User: The target is a dynein light chain from flowering plants (Mesangiospermae), possibly one domain of it: MEEKDRRLARRPPLRRTRSASAPAPAIDELHLAAIAAGLNIRPRSADMAPAMQEKAFRFARRIVDSAGDRRPSPTQIALALKKEFDSSYGLAWHCVVGKSFGSFLTHSPGGFVYFSLDGLSLLLFKTEVRPVAAK

The starting binder is a nanobody, numbered sequentially along its chain: QVQLQESGGGLVQPGGSLRLSCAASGFTFSDYAMRWYRQAPGEEREFVAFIFIIGDVTNYADSVKGRFTISRDNGKNTLYLQMNSLKPEDTAVYFCVAVSEDGRESWGQGTQVTVSS

Predicted starting complex, target first:
Amino acid sequence: MEEKDRRLARRPPLRRTRSASAPAPAIDELHLAAIAAGLNIRPRSADMAPAMQEKAFRFARRIVDSAGDRRPSPTQIALALKKEFDSSYGLAWHCVVGKSFGSFLTHSPGGFVYFSLDGLSLLLFKTEVRPVAAK
Amino acid sequence: QVQLQESGGGLVQPGGSLRLSCAASGFTFSDYAMRWYRQAPGEEREFVAFIFIIGDVTNYADSVKGRFTISRDNGKNTLYLQMNSLKPEDTAVYFCVAVSEDGRESWGQGTQVTVSS
């Protein structure tokens, strides 16, 4: 049974909620929201530059759409996103994909995005780790 | 201009194996997701297998899972389909399909696979 949006991967940094006179969202945030809407993606929370979020959204959409009739498994979607972000932004990225999950984690600053696509929740985040040489 | 040439089809007995190849040219092969489809006479085209630009990402139709393996060699610009434990219902024309970043499909001409005793 699918859990609702109960992801607790990391409590994202609290964005200042607007007071009665809070400023309008930045243009980059409005642009990103439009991109996500056009891709049928629902942003949930993030600590990540808008351009990087856009890449995550477009790449996730591409993985699913390029498969045609059969969507790849959640593990395979996660593998693709992790590898693409490692290649583009350096180690070490991690990705969790599923219909419903709880999580709590610590991530590098600017290295966190959580979004939904076609009934899946996608959690992509960066940590500062050194590969284990013996493996 | 995308060009796809399938090969490796033929006649094989049930339980046998074949390896299909799809040679690609006219585009940057490593930038394209790839699929295999098949079509038996009088039937609609049927999805067989998918491989993404990151070659670890694959998917299969339920009817071929465990028997067929899709792979790609970006150095040779070639897509493969290893078909094991072939059954008469696998008889079809097999098509290689290249999928661009924006979702456009380019289709090869197909190669015949016939599984018959």

Model: All structures and binding effects here are computed, not measured.

User: The first round is E101T, in the binder's CDR3, where E101 rests against target R62. True or false: the mutant is predicted to bind less well than the starting design.

Model: True, so the starting design remains the parent. T101 still meets R62, but binder F47 loses target D69 and binder D56 loses target L79. Glutamate's negative charge may suit the arginine better than a neutral threonine does.

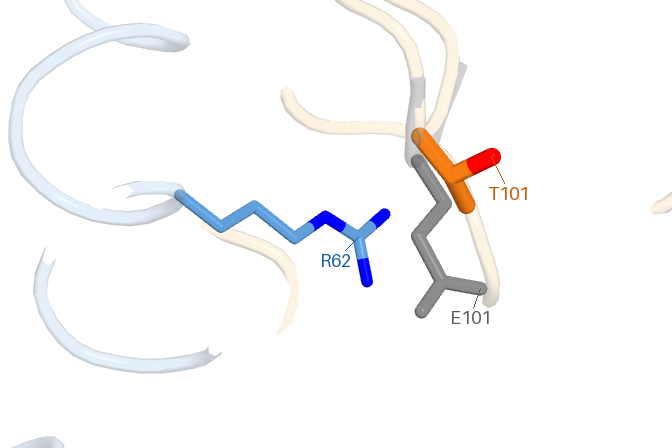
E101T beside target R62, with the old side chain gray, the new one orange and the target blue. Here and below, any dashes link polar atoms that lie close in one sampled model; the description keeps to bonds found in a majority of the models.

User: Y32 in CDR1 only grazes target R62. Is Y32L bad news for binding?

Model: No, the prediction is good news, and this becomes the parent. L32 also just brushes R62, so the contacts don't explain the gain.

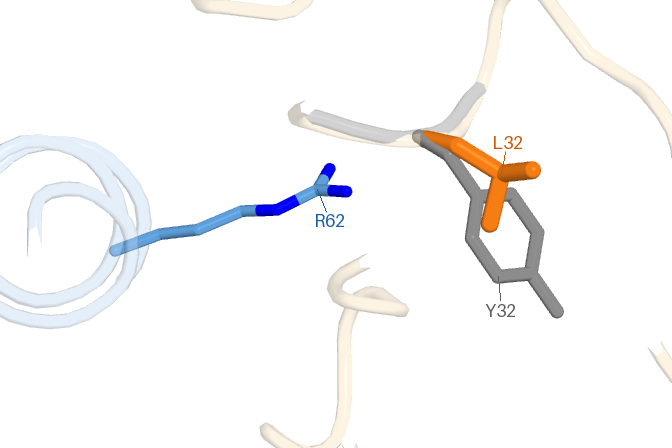
Y32L with target R62.

User: The backbone of T58 in CDR2 hydrogen-bonds to target Q76. Does T58Y weaken binding?

Model: No, predicted binding is about the same, and the parent stays. Y58 keeps the bond, which uses the main chain and so probably depends little on the side chain.

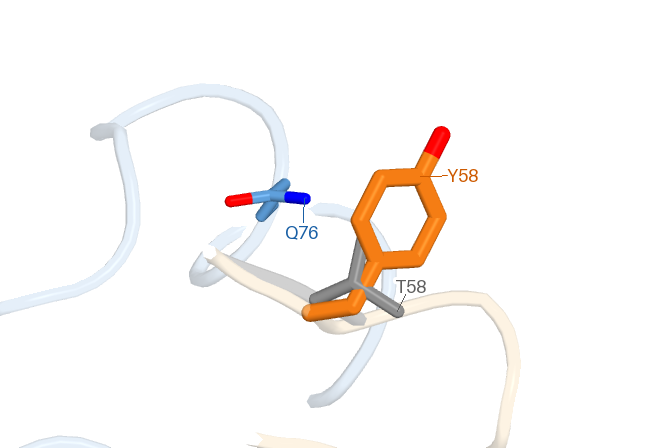
T58Y with target Q76.

User: I54 in CDR2 nestles against target F59, A80, K83 and E84. True or false: I54V lowers predicted binding.

Model: True, and it is dropped. V54 only skims F59 and K83. Valine is one carbon shorter, apparently too short to fill this patch between the target's helices.

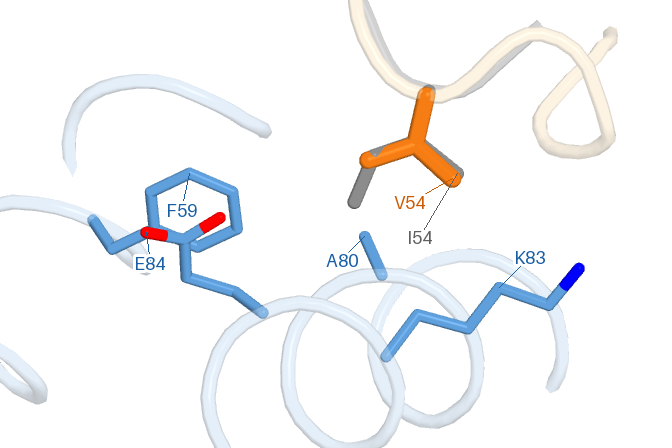
I54V with target F59, A80, K83 and E84.

User: Is I54S, at the same spot against those target residues, bad news?

Model: Yes, modelled binding falls, so I54 stays. S54 makes no lasting contact. Binder I53 also loses target F59 and R62, and binder F47 loses target R70, though binder D56 now leans on target K83. A small polar group is probably a poor substitute for isoleucine's hydrophobic surface.

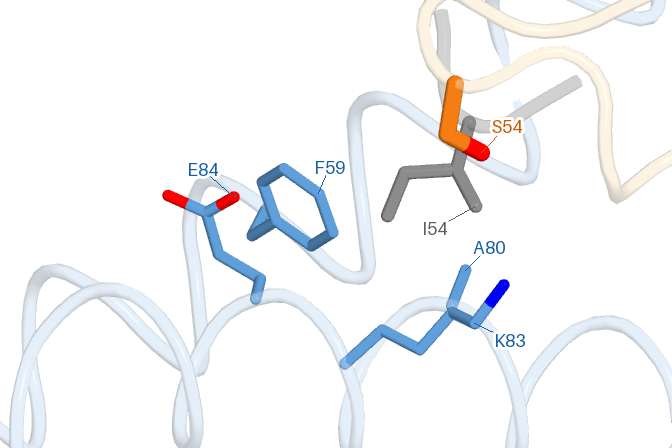
I54S with target F59, A80, K83 and E84.

User: V99 in CDR3 sits against target S66. Does V99H weaken binding?

Model: Yes, it is predicted to, and the parent is unchanged. H99 has no stable contact with the target. Binder D56 gains a backbone hydrogen bond to target Q76, while binder V57 loses target A80. The larger, polar ring may not fit where compact valine does.

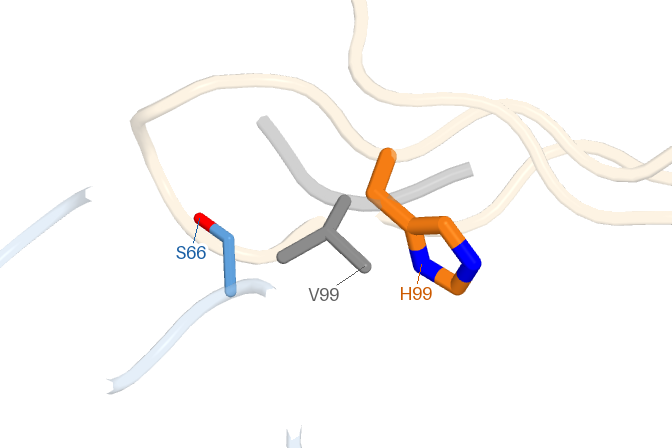
V99H with target S66.

User: I53 in CDR2 lies against target F59 and R62. True or false: with I53Y, the binder is expected to bind less well than the parent.

Model: True, by a wide margin, so it is discarded. Y53 keeps both partners and binder V99 gains a backbone hydrogen bond to R62, but binder I54 loses target A80 and K83. The bulky ring may push its neighbor out of place.

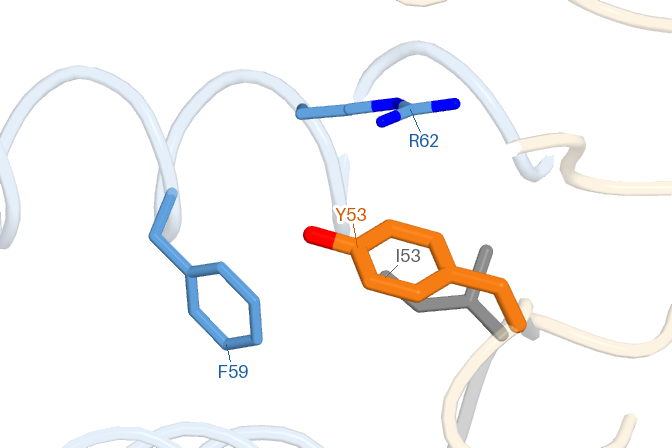
I53Y with target F59 and R62.

User: Is I54M bad news, given that I54 touches target F59, A80, K83 and E84?

Model: Yes, the predicted loss is large, and I54 is kept. M54 finds no steady partner, binder I53 loses target R62, and binder V57 loses target A80. Together with valine and serine, this suggests that the site needs isoleucine's particular size and branched shape, beyond simple hydrophobicity.

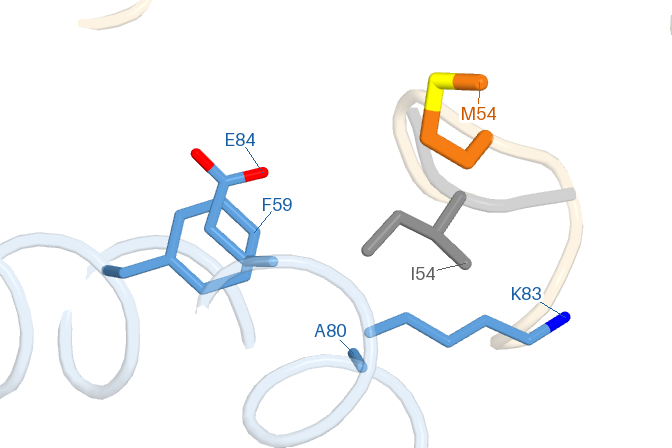
I54M with target F59, A80, K83 and E84.

User: F52 in CDR2 presses against target F59, R62, I63 and A80. Does F52N weaken binding?

Model: Yes, severely in the prediction, so F52 stays. The mutant cannot be placed reliably on the target. The ring probably anchors the binder on this largely hydrophobic surface, which a small amide cannot cover.

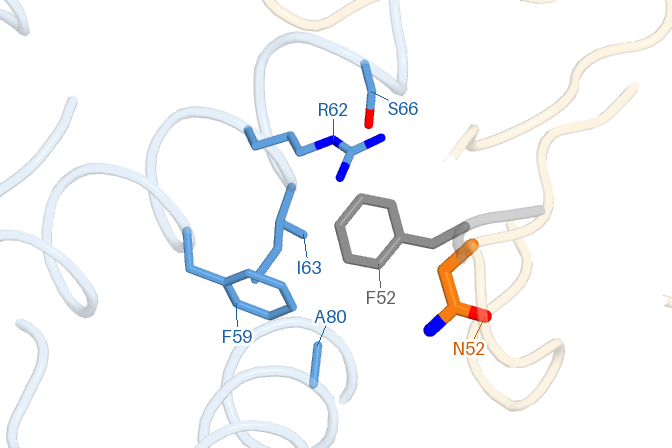
F52N, laid onto the parent's pose, with target F59, R62, I63, S66 and A80.

User: F50, also in CDR2, covers target S66 and A67. True or false: F50Q reduces predicted binding.

Model: True, sharply, and it is set aside. No trustworthy arrangement of the complex emerges. These small residues at the end of a helix likely favor a broad nonpolar face over a flexible, polar glutamine.

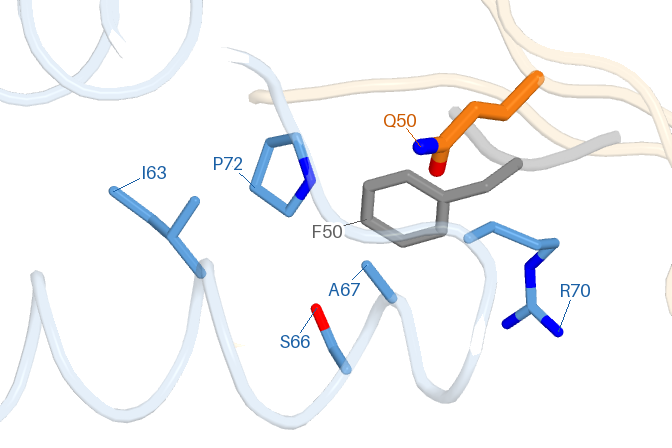
F50Q with target I63, S66, A67, R70 and P72.

User: R35 in CDR1 hydrogen-bonds to the backbone of target S66. Is R35P bad news?

Model: Yes, computed binding is far worse, so R35 remains. The binder's position on the target becomes uncertain. Proline cannot donate that hydrogen bond and may also distort the binder's strand.

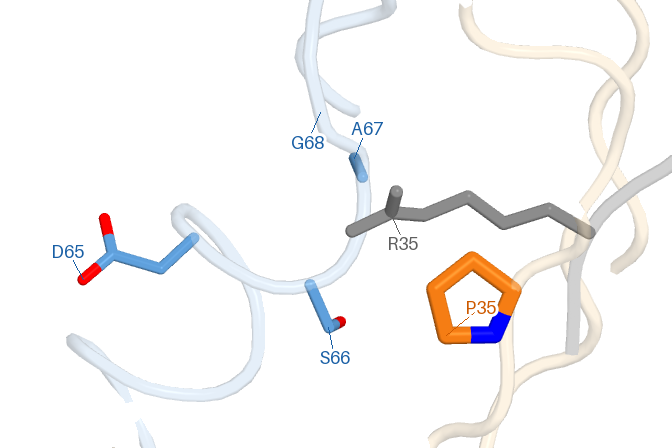
R35P with target D65, S66, A67 and G68.

User: D31 in CDR1 makes a hydrogen bond from its backbone to target R62. Does D31Y weaken binding?

Model: Yes, the predicted drop is large, and the parent holds. Y31 keeps the bond, so the contacts offer no explanation. Losing a negative charge near the arginine is one possibility.

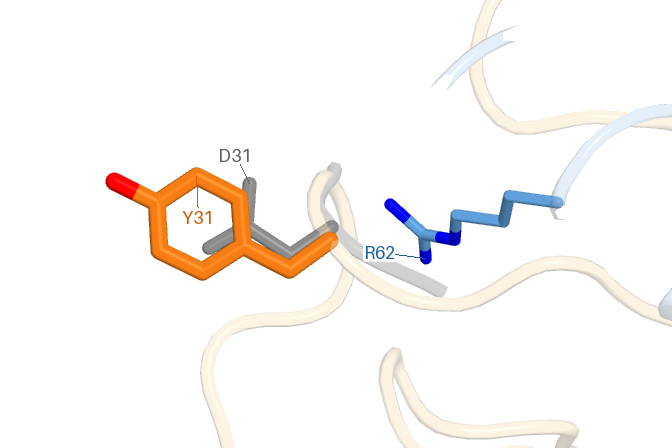
D31Y with target R62.

User: R35Q replaces the arginine that bonds to the backbone of target S66. True or false: predicted binding suffers.

Model: True, greatly, and it is not kept. The binder docks differently, with Q35 hydrogen-bonded to target K83 instead. Arginine's reach to S66 may help set the original orientation.

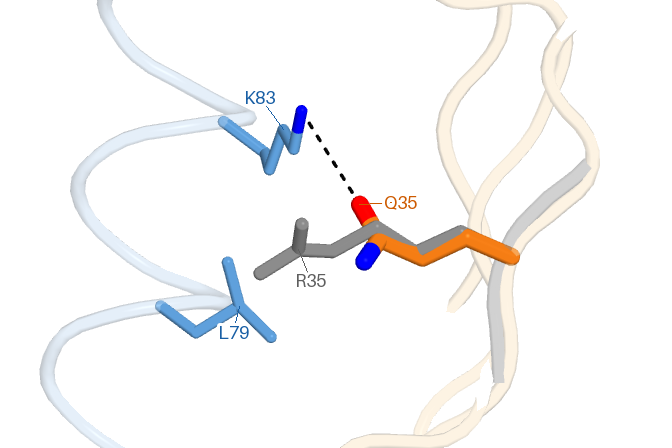
R35Q with target L79 and K83, the old binder laid onto the new pose.

User: D56 in CDR2 touches target L79 and forms a salt bridge with target K83. Is D56E bad news?

Model: No, predicted binding improves, and D56E joins Y32L in the parent. E56 keeps the salt bridge, though the L79 contact is absent in this model. The longer side chain may bring the same charge to the lysine more comfortably.

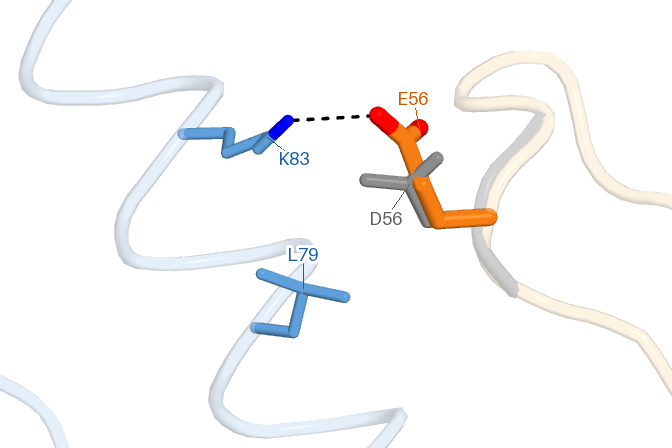
D56E with target L79 and K83.

User: S100 in CDR3 has only a glancing contact with target R62. Does S100A weaken binding?

Model: No, computed binding looks unaffected, and the parent keeps S100. A100 is just as marginal, while binder N59 stops resting on target R70. The serine hydroxyl seems to contribute little.

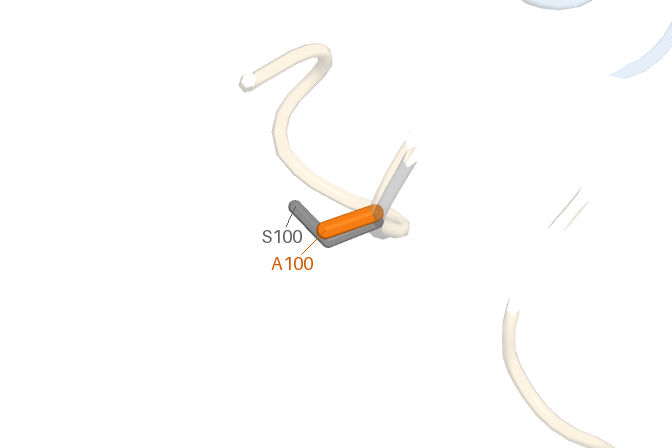
S100A, with no target residue close enough to be drawn.

User: Binder N59 in CDR2 hydrogen-bonds to the backbone of target R70 and R71 and lies against R70. True or false: N59S lowers predicted binding.

Model: False, it is predicted to bind better and becomes the parent. S59 keeps its bond and contact with R70 but gives up R71. Target Q76 gains hydrogen bonds from the backbone of binder E56 and from binder T58. Replacing asparagine may let this stretch of CDR2 settle better against the target.

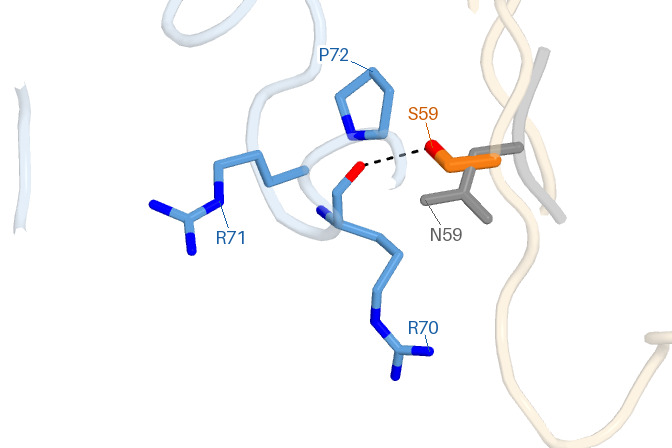
N59S with target R70, R71 and P72.

User: Binder S59 now touches target R70 and bonds to its backbone. Is S59I bad news?

Model: It is predicted to be neither good nor bad, so S59 stays. I59 trades the hydrogen bond for packing against target R70, R71 and P72. Binder R35, F52 and E56 pick up contacts with target A67, S66 and K83, respectively. Meanwhile binder Y37 and F47 lose target D69, and binder F50 loses target P72. The gains and losses seem to cancel, suggesting that neither small size nor a hydrogen bond is essential here.

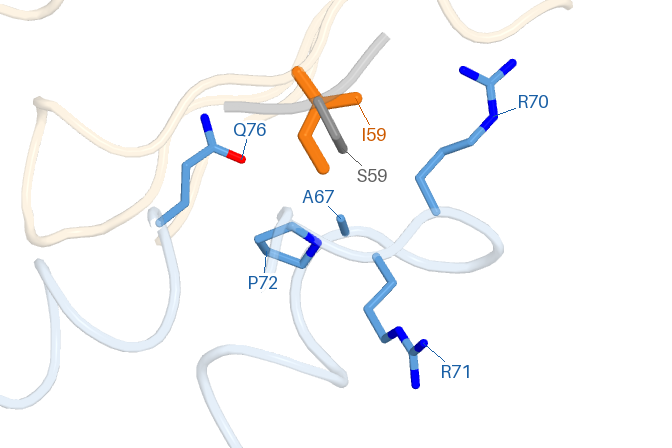
S59I with target A67, R70, R71, P72 and Q76.

User: Does R35N, at the arginine bonded to the backbone of target S66, weaken binding?

Model: Yes, the predicted loss is large, and R35 is retained. The binder shifts to another pose, where N35 merely brushes target K83. As with proline and glutamine, the replacement probably lacks the reach and charge that hold this end of the target helix.

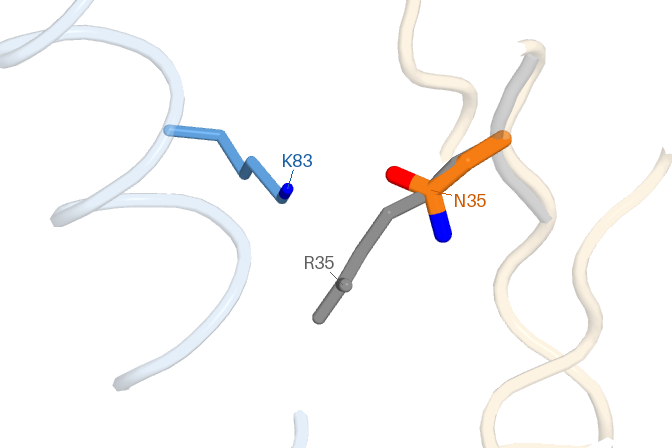
R35N with target K83, the old binder laid onto the new pose.

User: Which design is best overall, and what does this target want from a binder?

Model: The best carries Y32L+D56E+N59S. It is predicted to bind far better than the start, with a confidently modelled interface: QVQLQESGGGLVQPGGSLRLSCAASGFTFSDLAMRWYRQAPGEEREFVAFIFIIGEVTSYADSVKGRFTISRDNGKNTLYLQMNSLKPEDTAVYFCVAVSEDGRESWGQGTQVTVSS

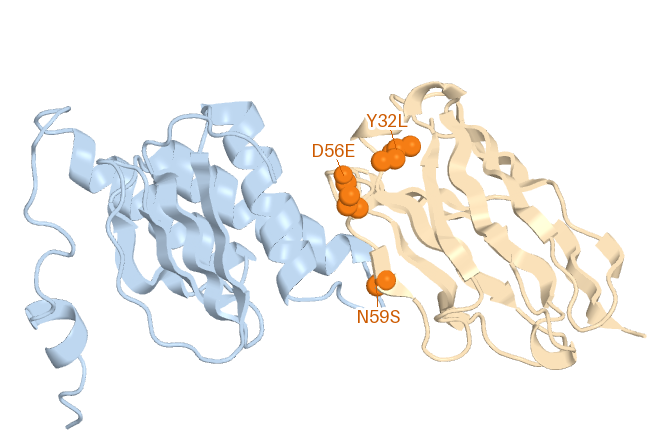
The final complex, with the target pale blue, the binder pale orange and the side chains that differ from the start as orange spheres.

The predictions favor a closely fitted hydrophobic core in CDR2. Binder F52 and I54 cover the helical surface around target F59, I63 and A80, binder I53 lies against target R62, and binder F50 covers target S66, A67 and P72. That suggests aromatic rings at binder positions 50 and 52, isoleucine at 53 and 54, and a compact valine at 99.

Around that core, they favor binder R35 reaching the backbone of target S66, glutamate at binder position 56 facing target K83, and the acidic binder residues D31 and E101 near target R62. Leucine is preferred to tyrosine at binder position 32, for unclear reasons. Serine and isoleucine do about equally well at 59, and positions 58 and 100 tolerate the swaps tried. Binder Y37, F47 and D62 meet the target loop at D69 and R70, but their importance is untested.

The predictions argue against replacing binder R35, putting polar side chains in the core, adding bulk at 31, 53 or 99, and reshaping I54, even with another hydrophobic residue.